# Shaping an antibody Fv against the RNA-binding protein YhbY

A methionine on a helix of YhbY offers a binder a greasy foothold among acidic neighbours. The target is this ribosome assembly RNA-binding protein from Spirochaetota, and the binder is an antibody Fv whose light chain covers the methionine. All structures and outcomes here come from computation, not laboratory measurement.

Target sequence: METLKASDKKKLKQISHGMQPVIMLGKNGLTDALIKALKIELENHEVVKVRFQKFQDEKNDMIEGLASMTESTIIKIIGNVAVLYKKSSDPEKNIL

Starting Fv: VH: EVQLVQSGAEVKKPGESLRISCKGSGYDFTDDVITWVRQMPGKGLEWMGRIDLDDSETNYSPSFQGHVTISADKSISTAYLQWSSLKASDTAMYYCARYDRYRPHDDHYWGQGTLVTVSS VL: DIQMTQSPSSLSASVGDRVTITCRASQSVFGLVNWYQQKPGKAPKLLIYATSLLRSGVPSRFSGSGSGTDFTLTISSLQPEDFATYYCQQALKRSLLTFGQGTKVEIK

Binder residues carry the prefix H: (heavy chain) or L: (light chain), while target residues have none. Numbering runs sequentially along each chain and follows no antibody scheme. Each design is made from the running best, initially the starting Fv.

1. H:Y102L changes a CDR-H3 tyrosine that rests against I74 and shares a backbone hydrogen bond with it. The design outperforms the starting Fv in silico and becomes the running best. Leucine keeps both interactions, so the contacts do not explain the gain, though a compact aliphatic side chain may fit better beside the isoleucine.

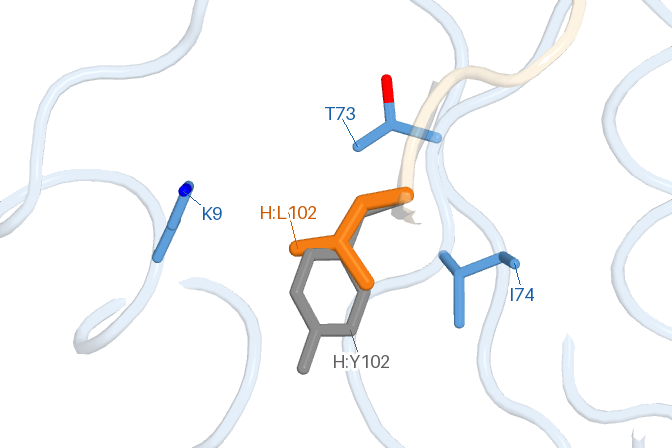
H:Y102L beside K9, T73 and I74, with the old side chain in gray, the new one in orange and target residues in blue. Dashes in these pictures mark polar contacts in a single prediction; a bond that most other predictions lack is treated as absent in the text.

2. H:R103I + H:H105A alters CDR-H3, where the arginine hydrogen-bonds to the E2 backbone and touches T73. The histidine hydrogen-bonds to the A67 backbone and lies against S68, E71 and S72. The pair underperforms the running best by a wide margin, and the Fv cannot be placed reliably. Neither new side chain can form hydrogen bonds, a plausible cause, but their effects cannot be separated.

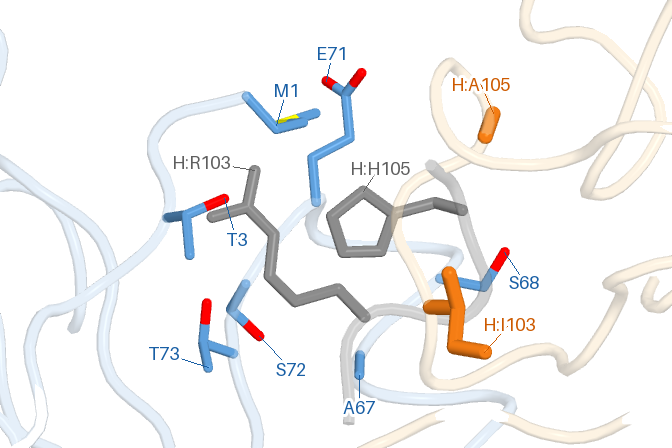
H:R103I + H:H105A laid onto the earlier design's pose, near A67, S68, E71, S72 and T73.

3. L:F30Y adds a hydroxyl to the CDR-L1 ring that covers G29, L30 and M62. Predicted performance is about level, and phenylalanine stays. Tyrosine contacts L30 and M62 but not G29, suggesting that the ring does the work and the hydroxyl adds little.

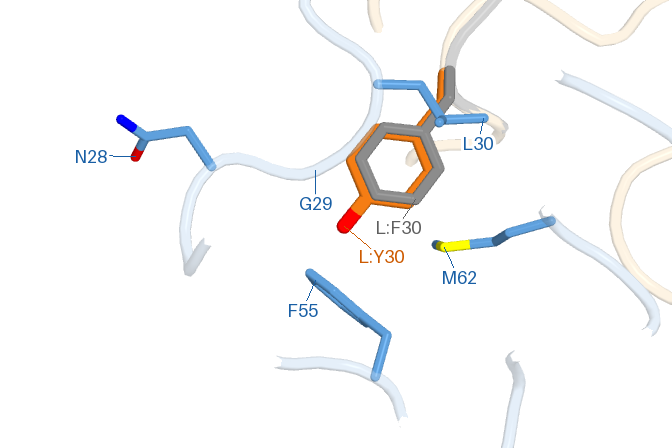
L:F30Y with G29, L30, F55 and M62.

4. L:A50L enlarges a CDR-L2 alanine that sits against M69. In silico this design falls far below the running best. No dependable pose emerges, perhaps because a space that suits a methyl group cannot take leucine without pushing the Fv off the helix.

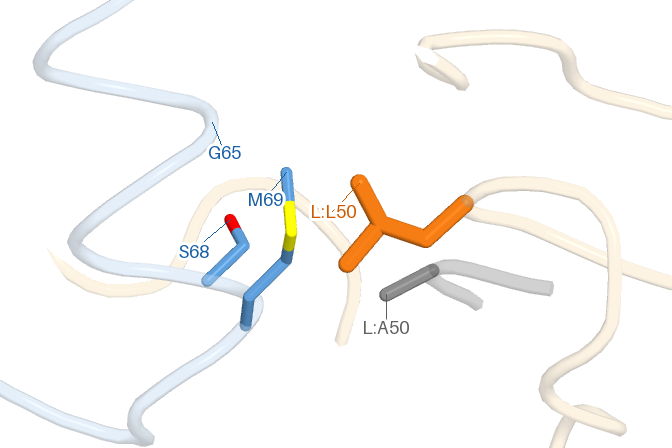
L:A50L facing G65, S68 and M69.

5. L:F30I puts a branched aliphatic side chain in place of the ring over G29, L30 and M62. The design underperforms and is set aside. Isoleucine reaches only L30, so hydrophobicity alone seems insufficient: spanning this patch probably takes the breadth of a ring.

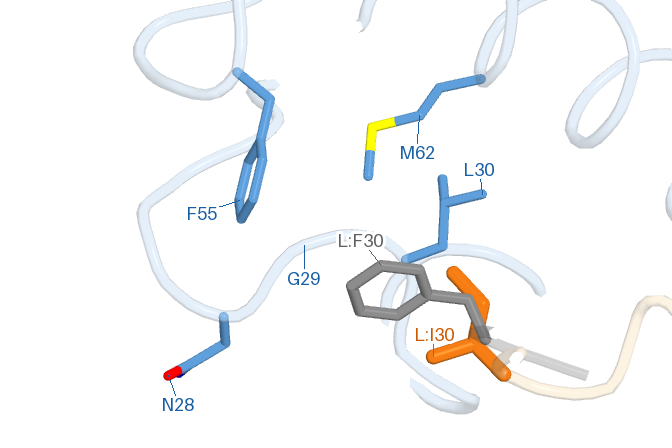
L:F30I near G29, L30, F55 and M62.

6. H:Y99F + L:L32V changes a CDR-H3 tyrosine hydrogen-bonded to E64 and a CDR-L1 leucine lying on G65 and M69. Together the swaps underperform heavily, leaving the modelled pose uncertain. Phenylalanine lacks the hydroxyl that E64 accepts a bond from, and valine has less reach toward the helix. Either loss, or both, could be responsible.

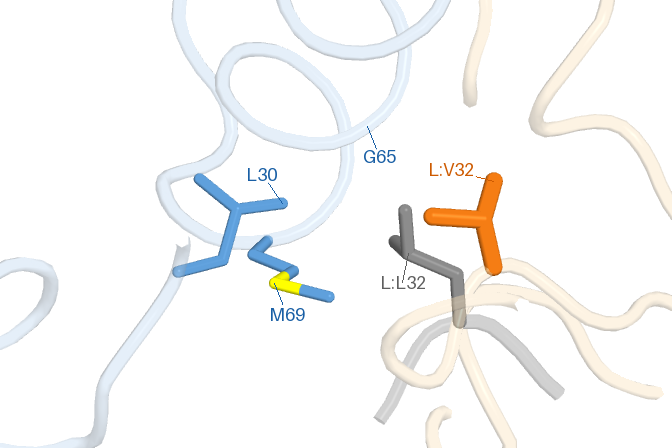
L:L32V with L30, G65 and M69.

7. H:H105K replaces only the histidine that bonds to the A67 backbone and nestles among S68, E71 and S72. The running best far outperforms this design, for which no reliable complex is predicted. Lysine might seem a natural partner for E71, but a flexible amine probably cannot reproduce the flat shape and directed hydrogen bond of an imidazole.

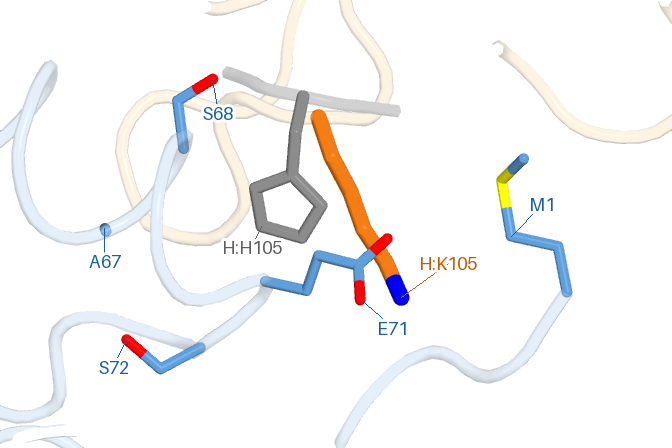
H:H105K among A67, S68, E71 and S72.

8. L:F30G removes the side chain that meets G29, L30 and M62. A large computed drop follows, and the Fv has no well-defined position. Glycine presumably leaves the hydrophobic patch bare and may loosen CDR-L1 as well.

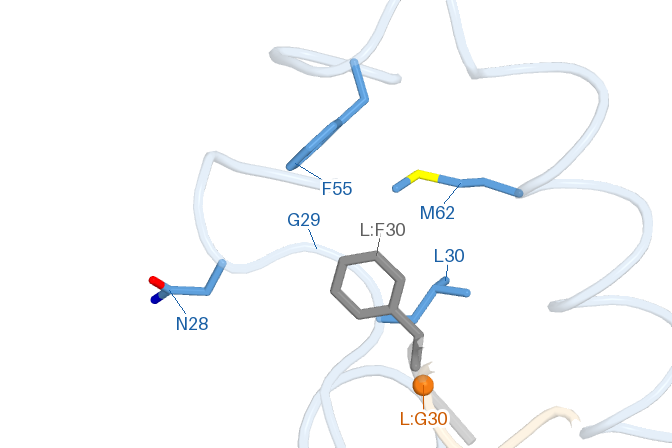
L:F30G beside G29, L30, F55 and M62.

9. L:F30N + L:K93Y exchanges the same ring for a small amide, and a CDR-L3 lysine that grazes D61 for tyrosine. The design underperforms severely in silico, with no pose firm enough to read contacts from. Loss of the ring would fit the isoleucine and glycine results, although L:K93Y may contribute.

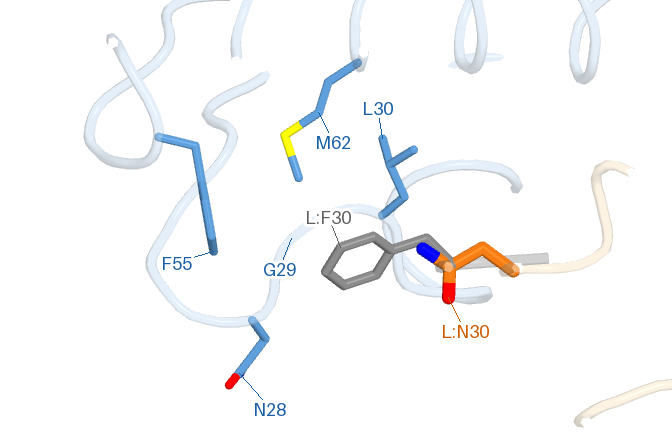
L:F30N with N28, G29, L30, F55 and M62.

10. H:R101K + L:L92R changes two lightly engaged residues: the CDR-H3 arginine brushes E64 and I74, and the CDR-L3 leucine brushes D61 and M62. This design outperforms the running best by a wide margin, and both swaps are carried forward. L:R92 forms a salt bridge with E58, while H:K101 remains peripheral. Elsewhere, L:Y49 gains packing against E71, and L:R94 loses its contact with N60 and a salt bridge with D61. The new charge pair on this acidic surface is the likeliest explanation, but neither swap is tested alone.

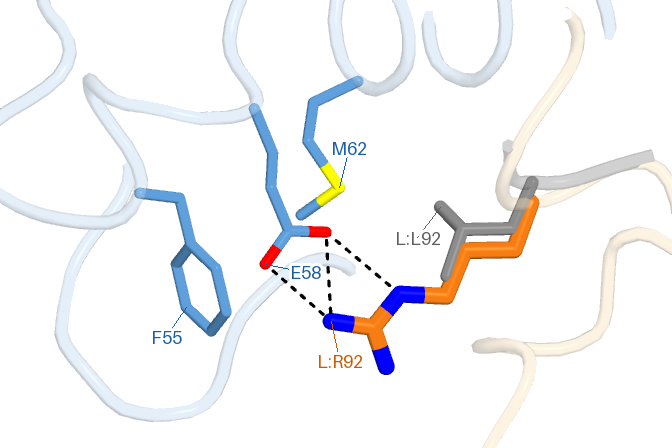
L:L92R near F55, E58 and M62.

11. L:L53K gives a positive charge to the CDR-L2 position where leucine leans on E71. In silico the swap underperforms sharply. The lysine lies against M69 instead of pairing with E71, and it comes close to K39, so repulsion between like charges is a likely cost.

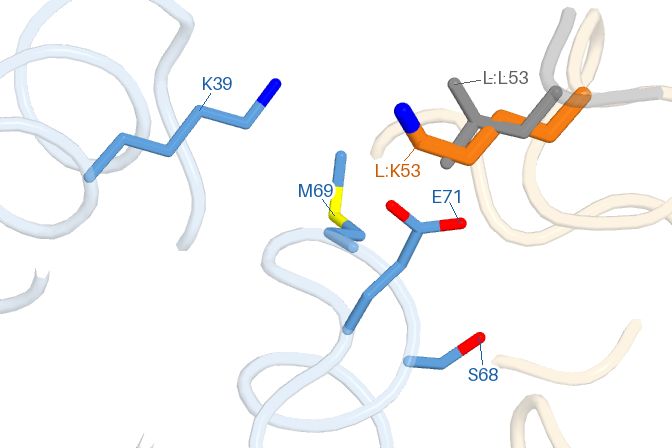
L:L53K with K39, S68, M69 and E71.

12. L:F30Y + L:G31Q changes neighbours in CDR-L1: the phenylalanine, now touching G29, L30, F55 and M62, and a glycine with no consistent target contact. The result roughly matches the running best, and neither swap is kept. Tyrosine holds all of the patch except F55, and glutamine only skims D32 and M69, apparently too lightly to matter.

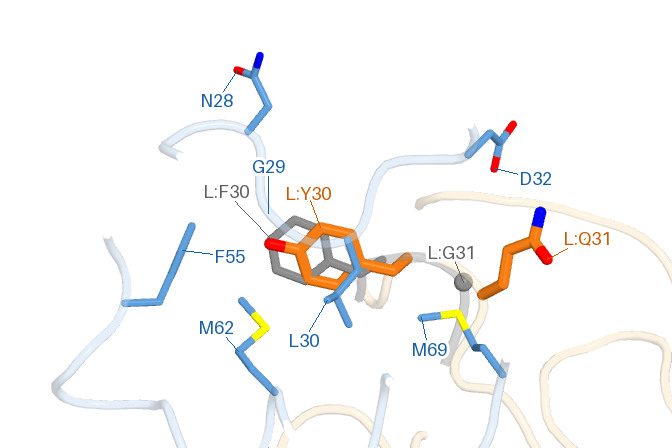
L:F30Y + L:G31Q near G29, L30, D32, F55, M62 and M69.

13. L:G31Q + L:L53K replaces that unengaged glycine along with the leucine on E71. The design performs about on a par with the running best, which stays in place. L:K53 still sits on M69 near K39, but L:Q31 now hydrogen-bonds to D32 and presses against M69. Meanwhile L:R94 moves its salt bridge from E64 to D61, and L:Y49 loses its packing on E71. Only L:G31Q separates this design from design 11, so the glutamine appears to offset the lysine's cost, probably through its new contacts.

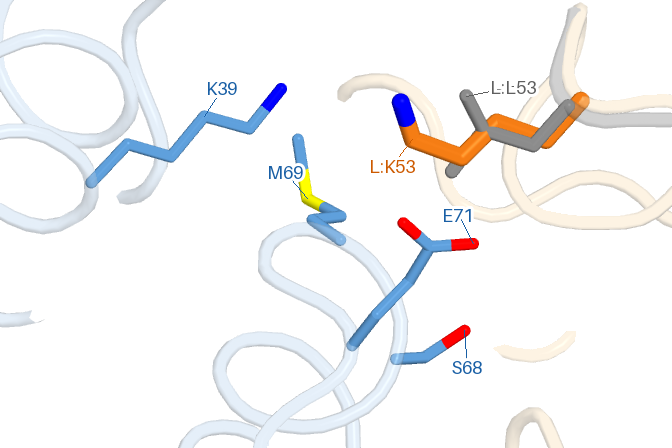
L:L53K beside K39, M69 and E71.

14. H:L102D + L:R92K alters the leucine paired with I74 and the arginine bridged to E58. The combination greatly underperforms in silico. Aspartate keeps the backbone bond and packing with I74 and even adds a salt bridge to K9, whereas lysine loses E58 and scarcely reaches D61. The lost bridge, the cost of stripping water from a carboxylate beside isoleucine, or both may outweigh the added charge pair.

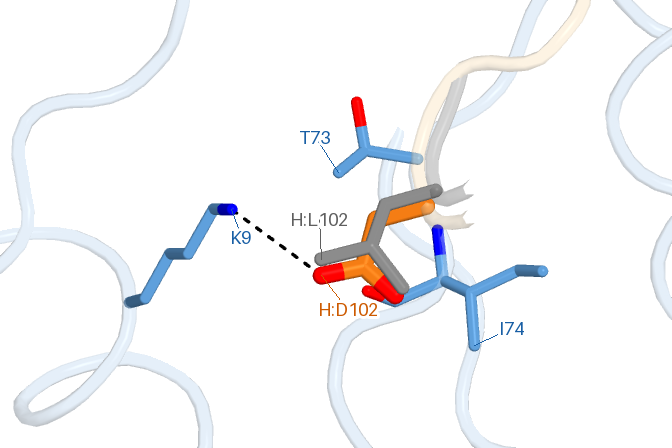
H:L102D with K9, T73 and I74.

15. L:F30Y + L:L53K changes the ring on G29, L30, F55 and M62 together with the leucine on E71. The running best outperforms it by a long way. Tyrosine retains just L30 and M62, lysine again approaches K39, and L:Y49 no longer packs against E71. Since tyrosine is tolerated in designs 3 and 12, the lysine, here without L:Q31, is the likelier cause.

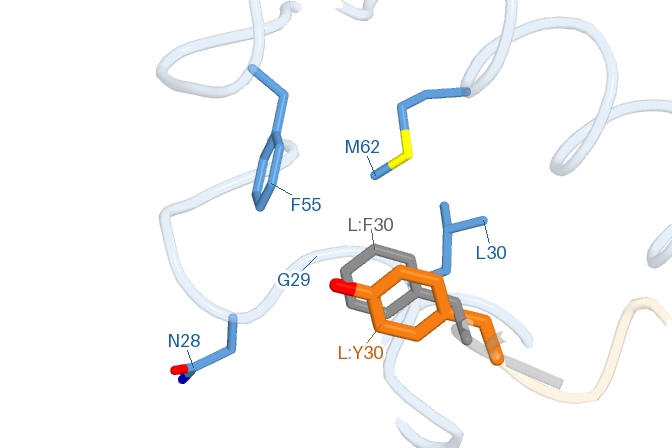
L:F30Y facing G29, L30, F55 and M62.

16. L:F30W enlarges the ring that spans G29, L30, F55 and M62. The computed outcome is essentially unchanged, so phenylalanine is retained. Tryptophan gives up F55 but reaches E58 and D61, and H:R103 regains its hydrogen bond to the E2 backbone. The patch seems to accept a larger aromatic without rewarding it.

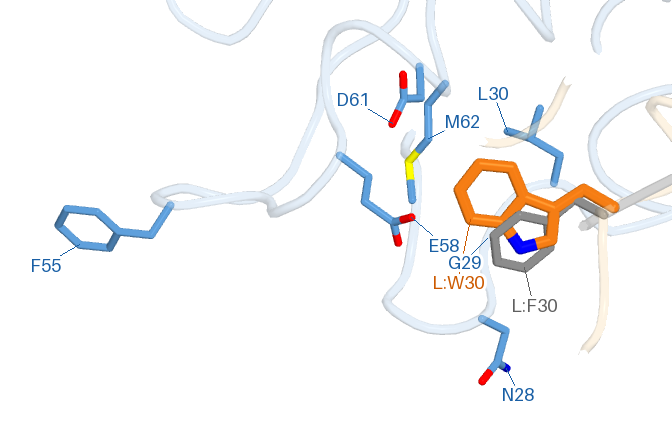
L:F30W among G29, L30, F55, E58, D61 and M62.

The best overall is design 10, which carries H:R101K + H:Y102L + L:L92R. It far outperforms the starting Fv in silico, and its interface is predicted with moderate confidence.

Final Fv: VH: EVQLVQSGAEVKKPGESLRISCKGSGYDFTDDVITWVRQMPGKGLEWMGRIDLDDSETNYSPSFQGHVTISADKSISTAYLQWSSLKASDTAMYYCARYDKLRPHDDHYWGQGTLVTVSS VL: DIQMTQSPSSLSASVGDRVTITCRASQSVFGLVNWYQQKPGKAPKLLIYATSLLRSGVPSRFSGSGSGTDFTLTISSLQPEDFATYYCQQARKRSLLTFGQGTKVEIK

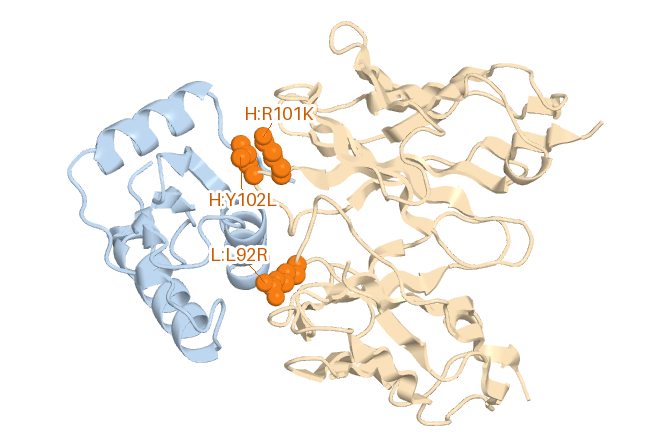
The whole final complex, with the target in pale blue, the binder in pale orange and the side chains that differ from the start as orange spheres.

Against this target, the predictions favor a CDR-H3 that pairs its backbone with I74 and sets leucine rather than tyrosine at H:102. They favor keeping histidine at H:105, where it bonds to the A67 backbone. The hydrogen bonds from H:Y99 to E64 and from H:R103 to T73 also look worth preserving, although those residues are changed only in paired swaps.

On the light chain, the predictions favor an aromatic ring at L:30 over the target's L30 and M62, with phenylalanine, tyrosine and tryptophan about equal. Around M69 and E71, the preferred design has a small alanine at L:50 and leucines at L:32 and L:53. Arginines at L:92 and L:94 meet the acidic E58 and E64, though the evidence for L:R92 comes from paired swaps and that for L:R94 from modelled contacts alone.

The changes to avoid, by the same predictions, are loss of the ring at L:30, added bulk at L:50, lysine at H:105, and the pairing of aspartate at H:102 with lysine at L:92. Lysine at L:53 is disfavored unless glutamine at L:31 accompanies it, and even then it brings no gain. Acidic as this site is, a new positive charge seems useful only where it reaches a carboxylate and stays clear of K39.